The target is a MIP18 family-like domain-containing protein from Candidatus Micrarchaeota.

Target sequence: MLTKKDVVDVLMGCKDPELDADIVNLGLIYGISIAEGKDVKVTLTMTSAMCPVTSLILADAQLRLEGLPGVGKVELDLVWDPMWNPDMMSDELKYRNT

Starting nanobody, numbered sequentially along the chain: QVQLQESGGGLVQAGGSLRLSCAASGTTSSIDLTGWYRQAPGKERELVAGIISDGYIYYADSVKSRFTISRDNAKNTVYLQMNSLKPEDTAVYYCAAFDGGPRPTSYWGQGTQVTVSS

The predicted pose of the binder on its target:
């Protein structure tokens, strides 16, 4: 039976290569739901609608989540409201070079 | 429907090279990403290299400068040239493809073992 932690752990492996950080610590994940212990929906955004690596990040997240043992349907819901901003990053990421 | 067939894995000494191939068949015209993942025992599957339909190429930091991904569109084949191999590159390597159309669909190959001896 899949948990939200199982999903988060996978998504922490998905990096935005332009920002050299994973999409969870960037604050790009707005929500996770798991139906029937197997059907995963992730609501997420990107740092910019014009990001050239958006399709890479979406494809990587989809592919990794579909590799979860016992996973059913995987749906990624890309949204733009609320708009992402740098304050959404984790404290670890915001202050990594101070 | 897309089917992916990997080849080129095997046993090699550290410092050696291997070339992996991923041949795609079926309805391949809408594939957005083709990439190579690897999974070592006890570890999570990680994206090693990927090529997007628009030509963008990604490499994991652990393989940059040593691995090269390329595509032959006429053969519907993606290659991973792996140079300067290290024991930590030992894993099952999987070809994966993603079709981001109206019904997003992921495809995986069966995997090919790469073993790098010291």
């Amino acid at each position: 039976m899949l948990t939200k932690k199982d999903v988060v752990d996978v998504l922490m492996g998905c990096k935005d290569p332009e920002l050299d950080a994973d999409i969870v610590n960037l604050g790009l994940i707005y929500g996770i739901s798991i139906a029937e212990g197997k059907d995963v929906k992730v609501t997420l955004t990107m740092t910019s609608a014009m990001c050239p690596v958006t399709s890479l990040i979406l494809a990587d997240a989809q592919l990794r989540l579909e590799g979860l043992p016992g996973v059913g349907k995987v749906e990624l819901d890309l949204v733009w409201d609320p708009m992402w901003n740098p304050d959404m990053m984790s404290d670890e990421l915001k202050y990594r070079n101070t | 429907q897309v089917q992916l067939q990997e080849s080129g894995g095997g046993l090699v000494q550290a410092g050696g090279s291997l070339r992996l191939s991923c041949a795609a068949s079926g309805t391949t015209s809408s594939i957005d990403l083709t990439g190579w993942y690897r999974q070592a025992p006890g570890k999570e599957r990680e994206l090693v290299a990927g090529i997007i339909s628009d030509g963008y190429i990604y490499y994991a930091d652990s393989v940059k400068s040593r691995f090269t991904i390329s595509r032959d569109n006429a053969k519907n084949t993606v290659y991973l040239q792996m140079n300067s191999l290290k024991p930590e590159d030992t894993a099952v390597y999987y070809c994966a493809a993603f079709d981001g159309g109206p019904r997003p669909t992921s495809y995986w190959g069966q995997g090919t073992q790469v073993t790098v001896s010291s």

All structures and changes in binding described here come from a computational model's assessment of predicted interfaces, and none is measured.

The first step, A96T, alters a CDR3 alanine of the binder that rests against the target's helical Leu63. The variant is predicted to bind more weakly, and the starting design remains the incumbent. No reliable bound structure emerges, but threonine's branched, partly polar side chain may fit poorly where a methyl group meets the leucine.

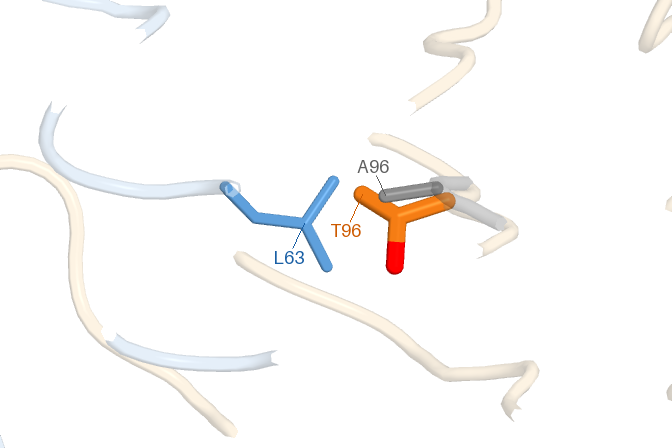
A96T overlaid on the earlier design's pose near target Leu63, with the old side chain gray, the new one orange and target residues blue. Throughout, dashed lines are the polar contacts of just the one model drawn; the discussion ignores those that don't recur across predictions.

Y56I replaces the CDR2 tyrosine that lies against Val53 in a target loop. The calculation disfavors the swap, and Tyr56 stays. The model cannot place this variant with confidence; isoleucine is hydrophobic but may lack the reach and flat face of the ring.

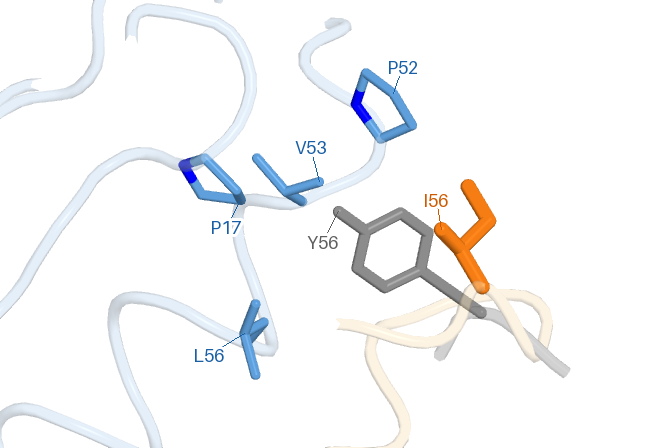
Y56I overlaid on the earlier design's pose, with target Pro17, Pro52, Val53 and Leu56.

In CDR1, L33F exchanges a leucine that contacts the target's Ala59. This design is predicted to bind more tightly and becomes the incumbent. Phe33 keeps the Ala59 contact and also reaches the target's Leu56 and Leu63. These residues lie on successive turns of one helix, and the broader ring probably covers their nonpolar surface more fully.

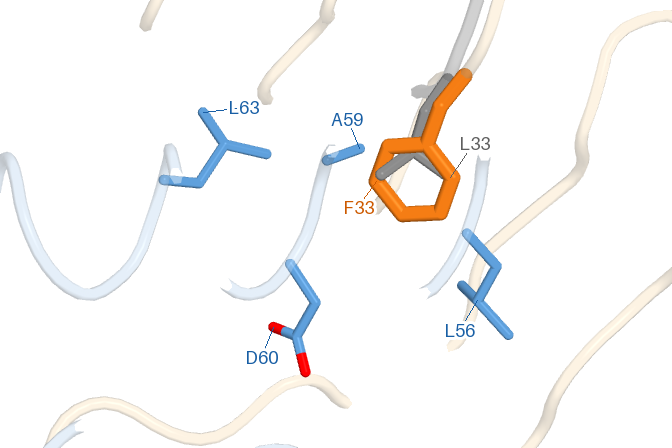
L33F with target Leu56, Ala59, Asp60 and Leu63.

I52T changes a CDR2 isoleucine that sits against the target's Leu56. Predicted binding is essentially unchanged, so the incumbent keeps Ile52. Thr52 only grazes target Ser55 and Leu56, while the binder's Tyr56 gains contact with Leu56. That neighbor may make up for the lost packing.

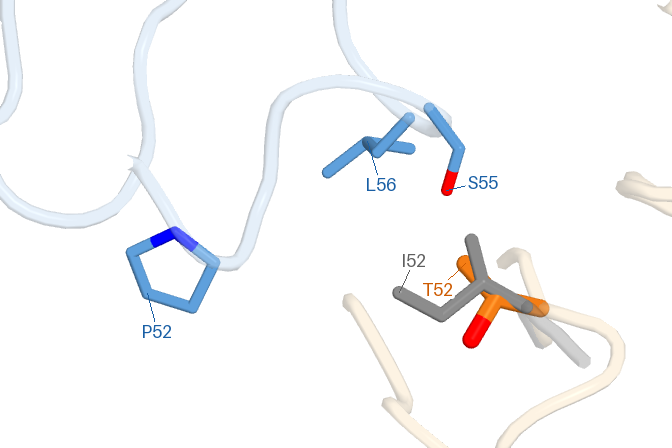
I52T with target Pro52, Ser55 and Leu56.

S106V acts on a CDR3 serine that touches the target's Leu63 and hydrogen-bonds to its Glu66. The variant underperforms in silico by a wide margin and is set aside. Its placement is uncertain, but valine has no hydroxyl to offer the carboxylate and adds bulk close to the backbone.

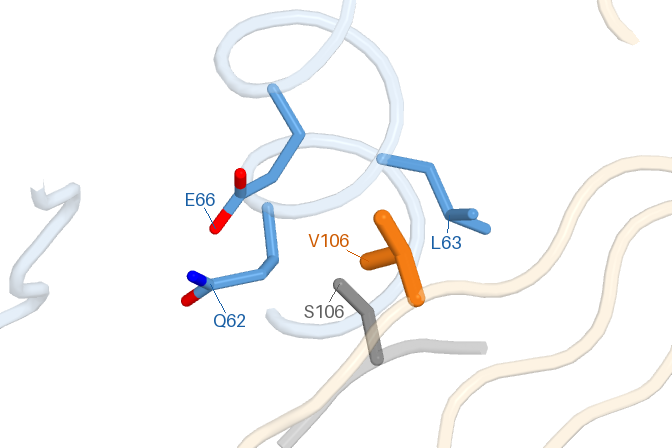
S106V with target Gln62, Leu63 and Glu66.

S106R puts a long, positively charged side chain in place of the same serine, beside target Leu63 and Glu66. Binding is predicted to be much weaker, and the swap is dropped. Arginine could in principle pair with glutamate, yet no dependable complex results, which suggests that the site cannot accommodate its length.

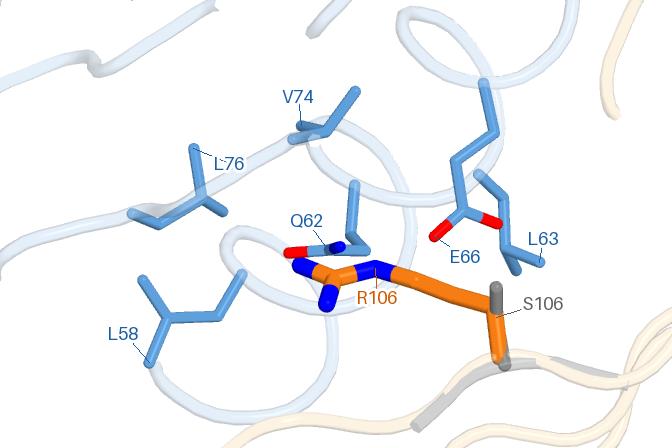
S106R overlaid on the earlier design's pose, with target residues including Gln62, Leu63 and Glu66.

With S106H, an imidazole ring replaces the hydroxyl that bonds to the target's Glu66. The calculation strongly disfavors it, leaving the incumbent as it is. The binding mode is unresolved. Histidine can donate a hydrogen bond, but its rigid ring may be too bulky to do so from this position.

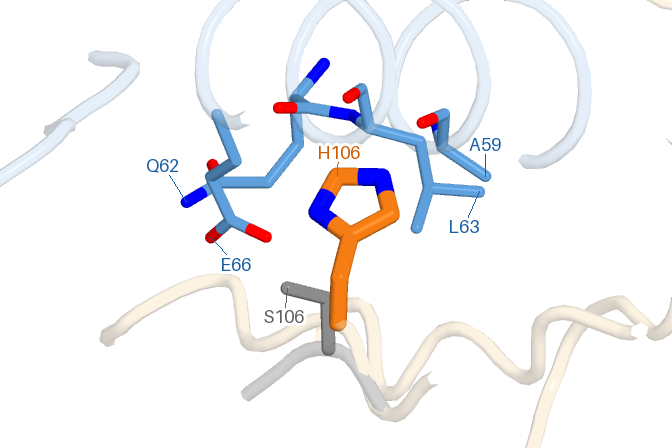
S106H overlaid on the earlier design's pose, with target Ala59, Gln62, Leu63 and Glu66.

Y56W enlarges the binder's Tyr56, which in the current incumbent touches target Pro17 and Val53. The variant is predicted to bind worse and is not kept. Trp56 retains Val53 and picks up the target's Leu56 but loses Pro17. The larger ring seems to shift the packing without improving it.

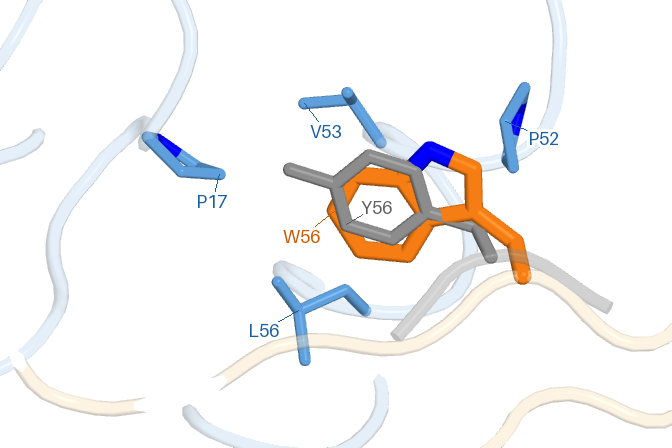
Y56W with target Pro17, Pro52, Val53 and Leu56.

Y56I is tried again, now alongside Phe33, removing the ring that meets target Pro17 and Val53. In this background it is predicted to bind far more weakly, and Tyr56 is retained. Once more the model finds no trustworthy arrangement, consistent with a short, branched side chain being unable to span these two loops.

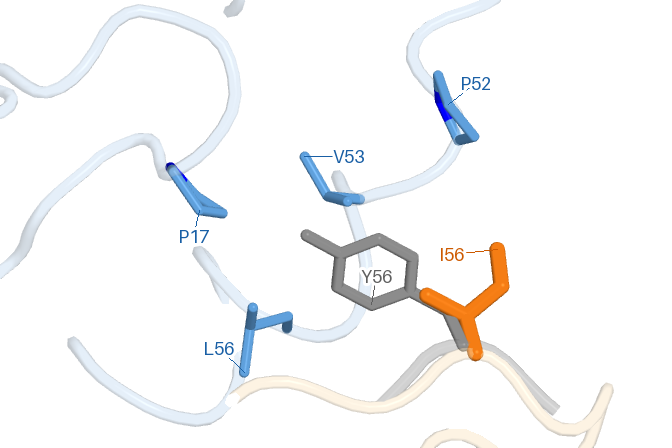
Y56I with target Pro17, Pro52, Val53 and Leu56.

S106K substitutes a flexible, positively charged lysine for the serine that contacts target Leu63 and Glu66. It underperforms heavily in silico and is discarded. There is no credible bound geometry to inspect, though as with arginine, an opposite charge apparently cannot compensate for the extra length.

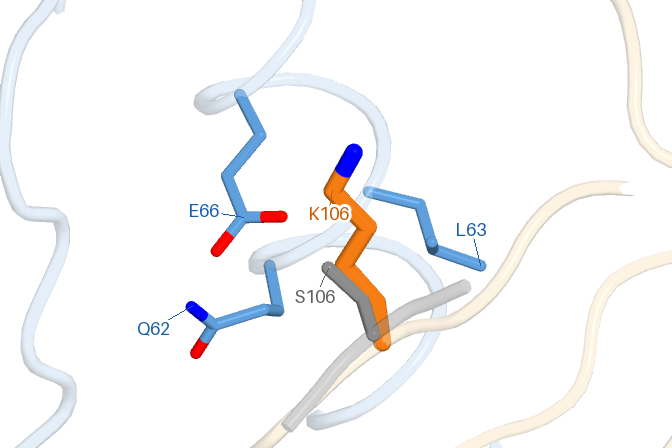
S106K with target Gln62, Leu63 and Glu66.

S106N offers the target's Glu66 a compact, neutral amide in place of the serine's hydrogen-bonding hydroxyl. This design is predicted to bind much worse, so Ser106 stays. Its position on the target is also uncertain. All the replacements tried here are larger than serine, so limited space is a plausible common cause, perhaps together with the geometry of the hydrogen bond.

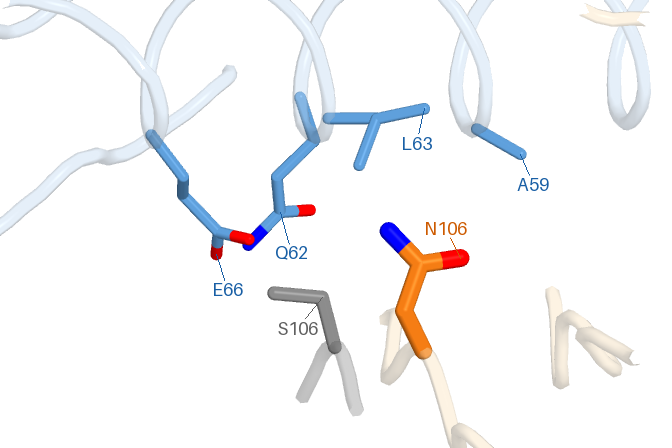
S106N with target Ala59, Gln62, Leu63 and Glu66.

A96L lengthens the binder side chain that rests on the target's Leu63. The swap is strongly disfavored by the calculation, and Ala96 is kept. No convincing complex is obtained. Since both polar threonine and nonpolar leucine fare worse than alanine, crowding is a likelier explanation than polarity.

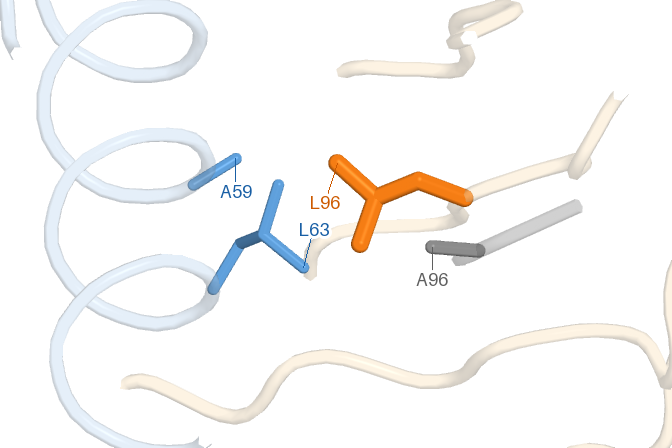
A96L with target Ala59 and Leu63.

F98W expands a CDR3 phenylalanine that lies against the target's Ala59 and Gln62. The variant is predicted to bind much more tightly, and the incumbent now carries L33F+F98W. Trp98 preserves those contacts and extends to target Ser55 and Leu58. Nearby, the binder's Asp32 forms a hydrogen bond to Ser55, and its Ile52 touches the same residue. The gain probably comes mainly from the indole covering more of the helix.

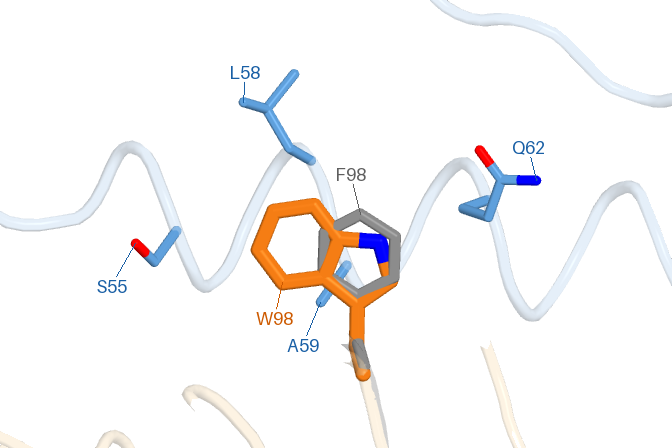
F98W with target Ser55, Leu58, Ala59 and Gln62.

F33Y adds a hydroxyl to the binder ring that covers target Leu56, Ala59 and Leu63. Predicted binding becomes far weaker, and Phe33 remains. Tyr33 touches the same residues, the binder's Tyr56 gains target Leu56, and the bond from binder Asp32 to target Ser55 disappears. These changes do not readily explain so large a loss. One possibility is the cost of burying a hydroxyl against a nonpolar surface.

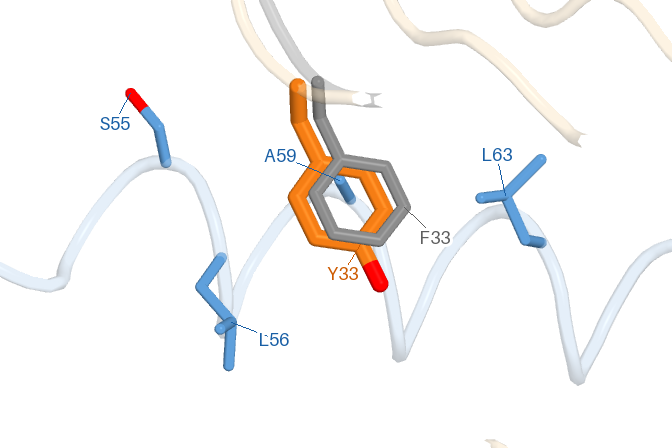
F33Y with target Ser55, Leu56, Ala59 and Leu63.

Y56F removes the hydroxyl from the binder's Tyr56, which at this stage contacts target Val53. The calculation rates the two designs about equally, and the incumbent stands. Phe56 meets both Pro17 and Val53, and the framework's Arg45 touches target Gly67, while binder Asp32 and Ile52 lose their contacts with Ser55. Taken with the isoleucine and tryptophan results, this suggests that a six-membered aromatic ring matters more than the hydroxyl.

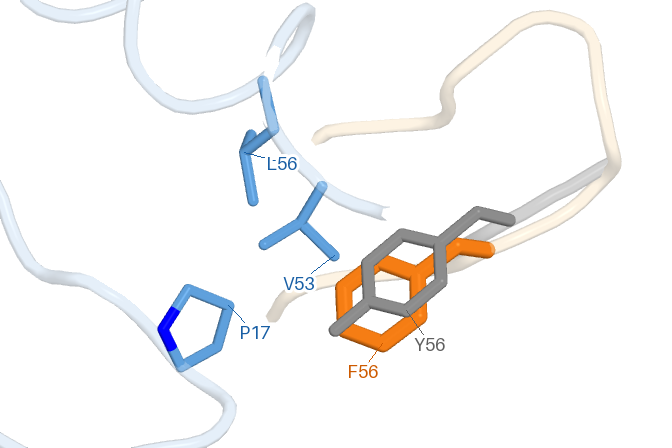
Y56F with target Pro17, Val53 and Leu56.

F33Q places a flexible, polar side chain where phenylalanine meets target Leu56, Ala59 and Leu63. It is predicted to bind far worse and is not carried forward. The model settles on no reliable complex; an amide is probably a poor partner for this hydrophobic strip.

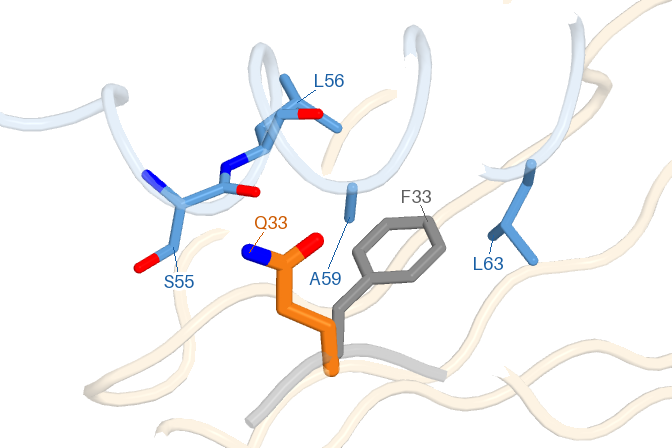
F33Q overlaid on the earlier design's pose, with target Ser55, Leu56, Ala59 and Leu63.

Y58N shortens a CDR2 tyrosine that touches the target's Pro17 and Leu56. It performs about as well as the incumbent in silico and is not adopted. Asn58 keeps Leu56 but gives up Pro17. The binder's Tyr56 gains Leu56 and its Asp61 forms a salt bridge with target Lys15, while Asp32 and Ile52 let go of target Ser55. Gains and losses may cancel, and the ring at this position appears dispensable.

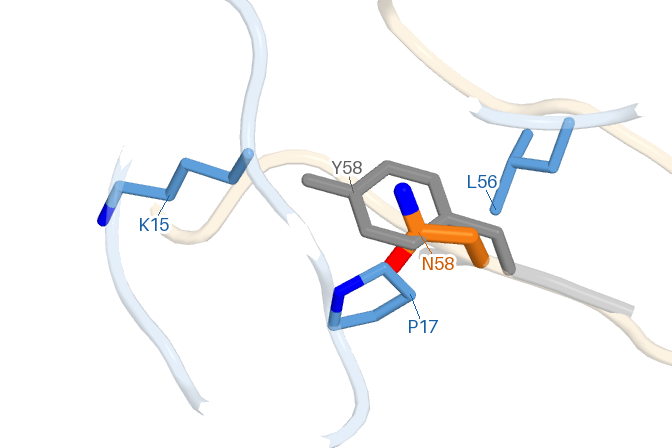
Y58N with target Lys15, Pro17 and Leu56.

F33A reduces the ring lying across target Leu56, Ala59 and Leu63 to a methyl group. Much weaker binding is predicted, so the incumbent keeps Phe33. The variant cannot be positioned with any certainty. Alanine presumably leaves the strip uncovered, indicating that nonpolar character is insufficient here without bulk.

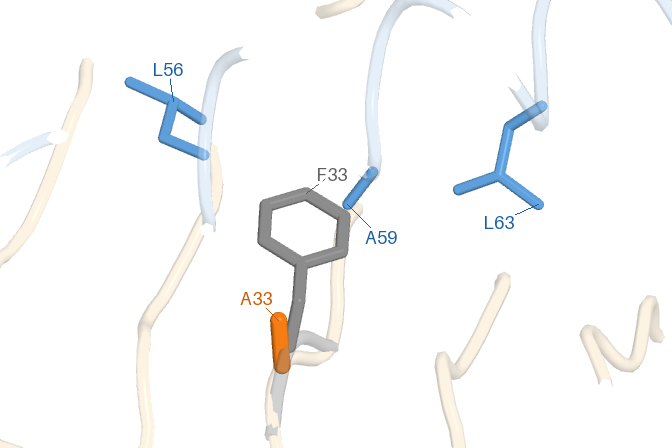
F33A overlaid on the earlier design's pose, with target Leu56, Ala59 and Leu63.

Y58E introduces a negative charge in place of the tyrosine that contacts target Pro17 and Leu56. The calculation favors this swap, and it joins the incumbent. Glu58 touches only Leu56, which the binder's Tyr56 now also reaches, and the Ser55 contacts of binder Asp32 and Ile52 are lost. The binder's Asp61 no longer sits close to the target's Asp20, which may relieve repulsion between like charges. Attraction to target Lys15 is conceivable, but Glu58 makes no salt bridge, so the contacts explain the gain only in part.

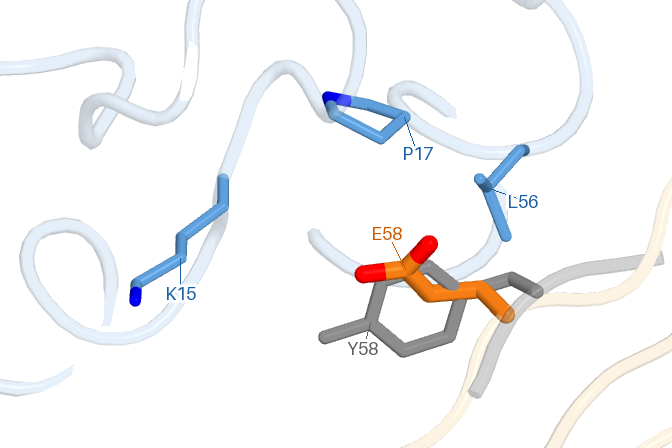
Y58E with target Lys15, Pro17 and Leu56.

The best design overall is L33F+Y58E+F98W. It has a confidently modelled interface and is predicted to bind far more tightly than the starting nanobody.

Final sequence: QVQLQESGGGLVQAGGSLRLSCAASGTTSSIDFTGWYRQAPGKERELVAGIISDGYIEYADSVKSRFTISRDNAKNTVYLQMNSLKPEDTAVYYCAAWDGGPRPTSYWGQGTQVTVSS

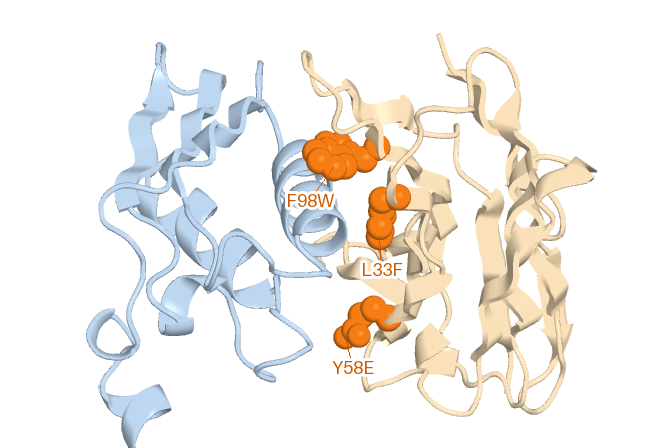
The final complex, with the target pale blue, the binder pale orange and the side chains that differ from the start as orange spheres.

The predictions favor a binder that covers the target's helical surface from Ser55 to Glu66 with well-fitted aromatic groups. Phenylalanine suits binder position 33, across target Leu56, Ala59 and Leu63, and tryptophan suits position 98, against Ser55, Leu58, Ala59 and Gln62. Small side chains are preferred beside them: alanine at 96 against target Leu63, and serine at 106 for a hydrogen bond to Glu66. The binder's framework also takes part in the modelled interface, although no swap tests it. Tyr37 hydrogen-bonds to target Asp60, Leu47 rests against that residue, and Trp108 contacts Leu63 and bonds to Glu66.

In CDR2, the calculation favors tyrosine or phenylalanine at binder position 56, against the target's Pro17 and Val53. Position 52 accepts isoleucine or threonine, and glutamate is the best residue tried at 58. The hydrogen bond from binder Asp32 to target Ser55 appears optional, since the best design lacks it. The predictions argue against enlarging binder positions 96 or 106, even to place a positive charge near Glu66, against a small or polar side chain or an added hydroxyl at 33, and against isoleucine or tryptophan at 56.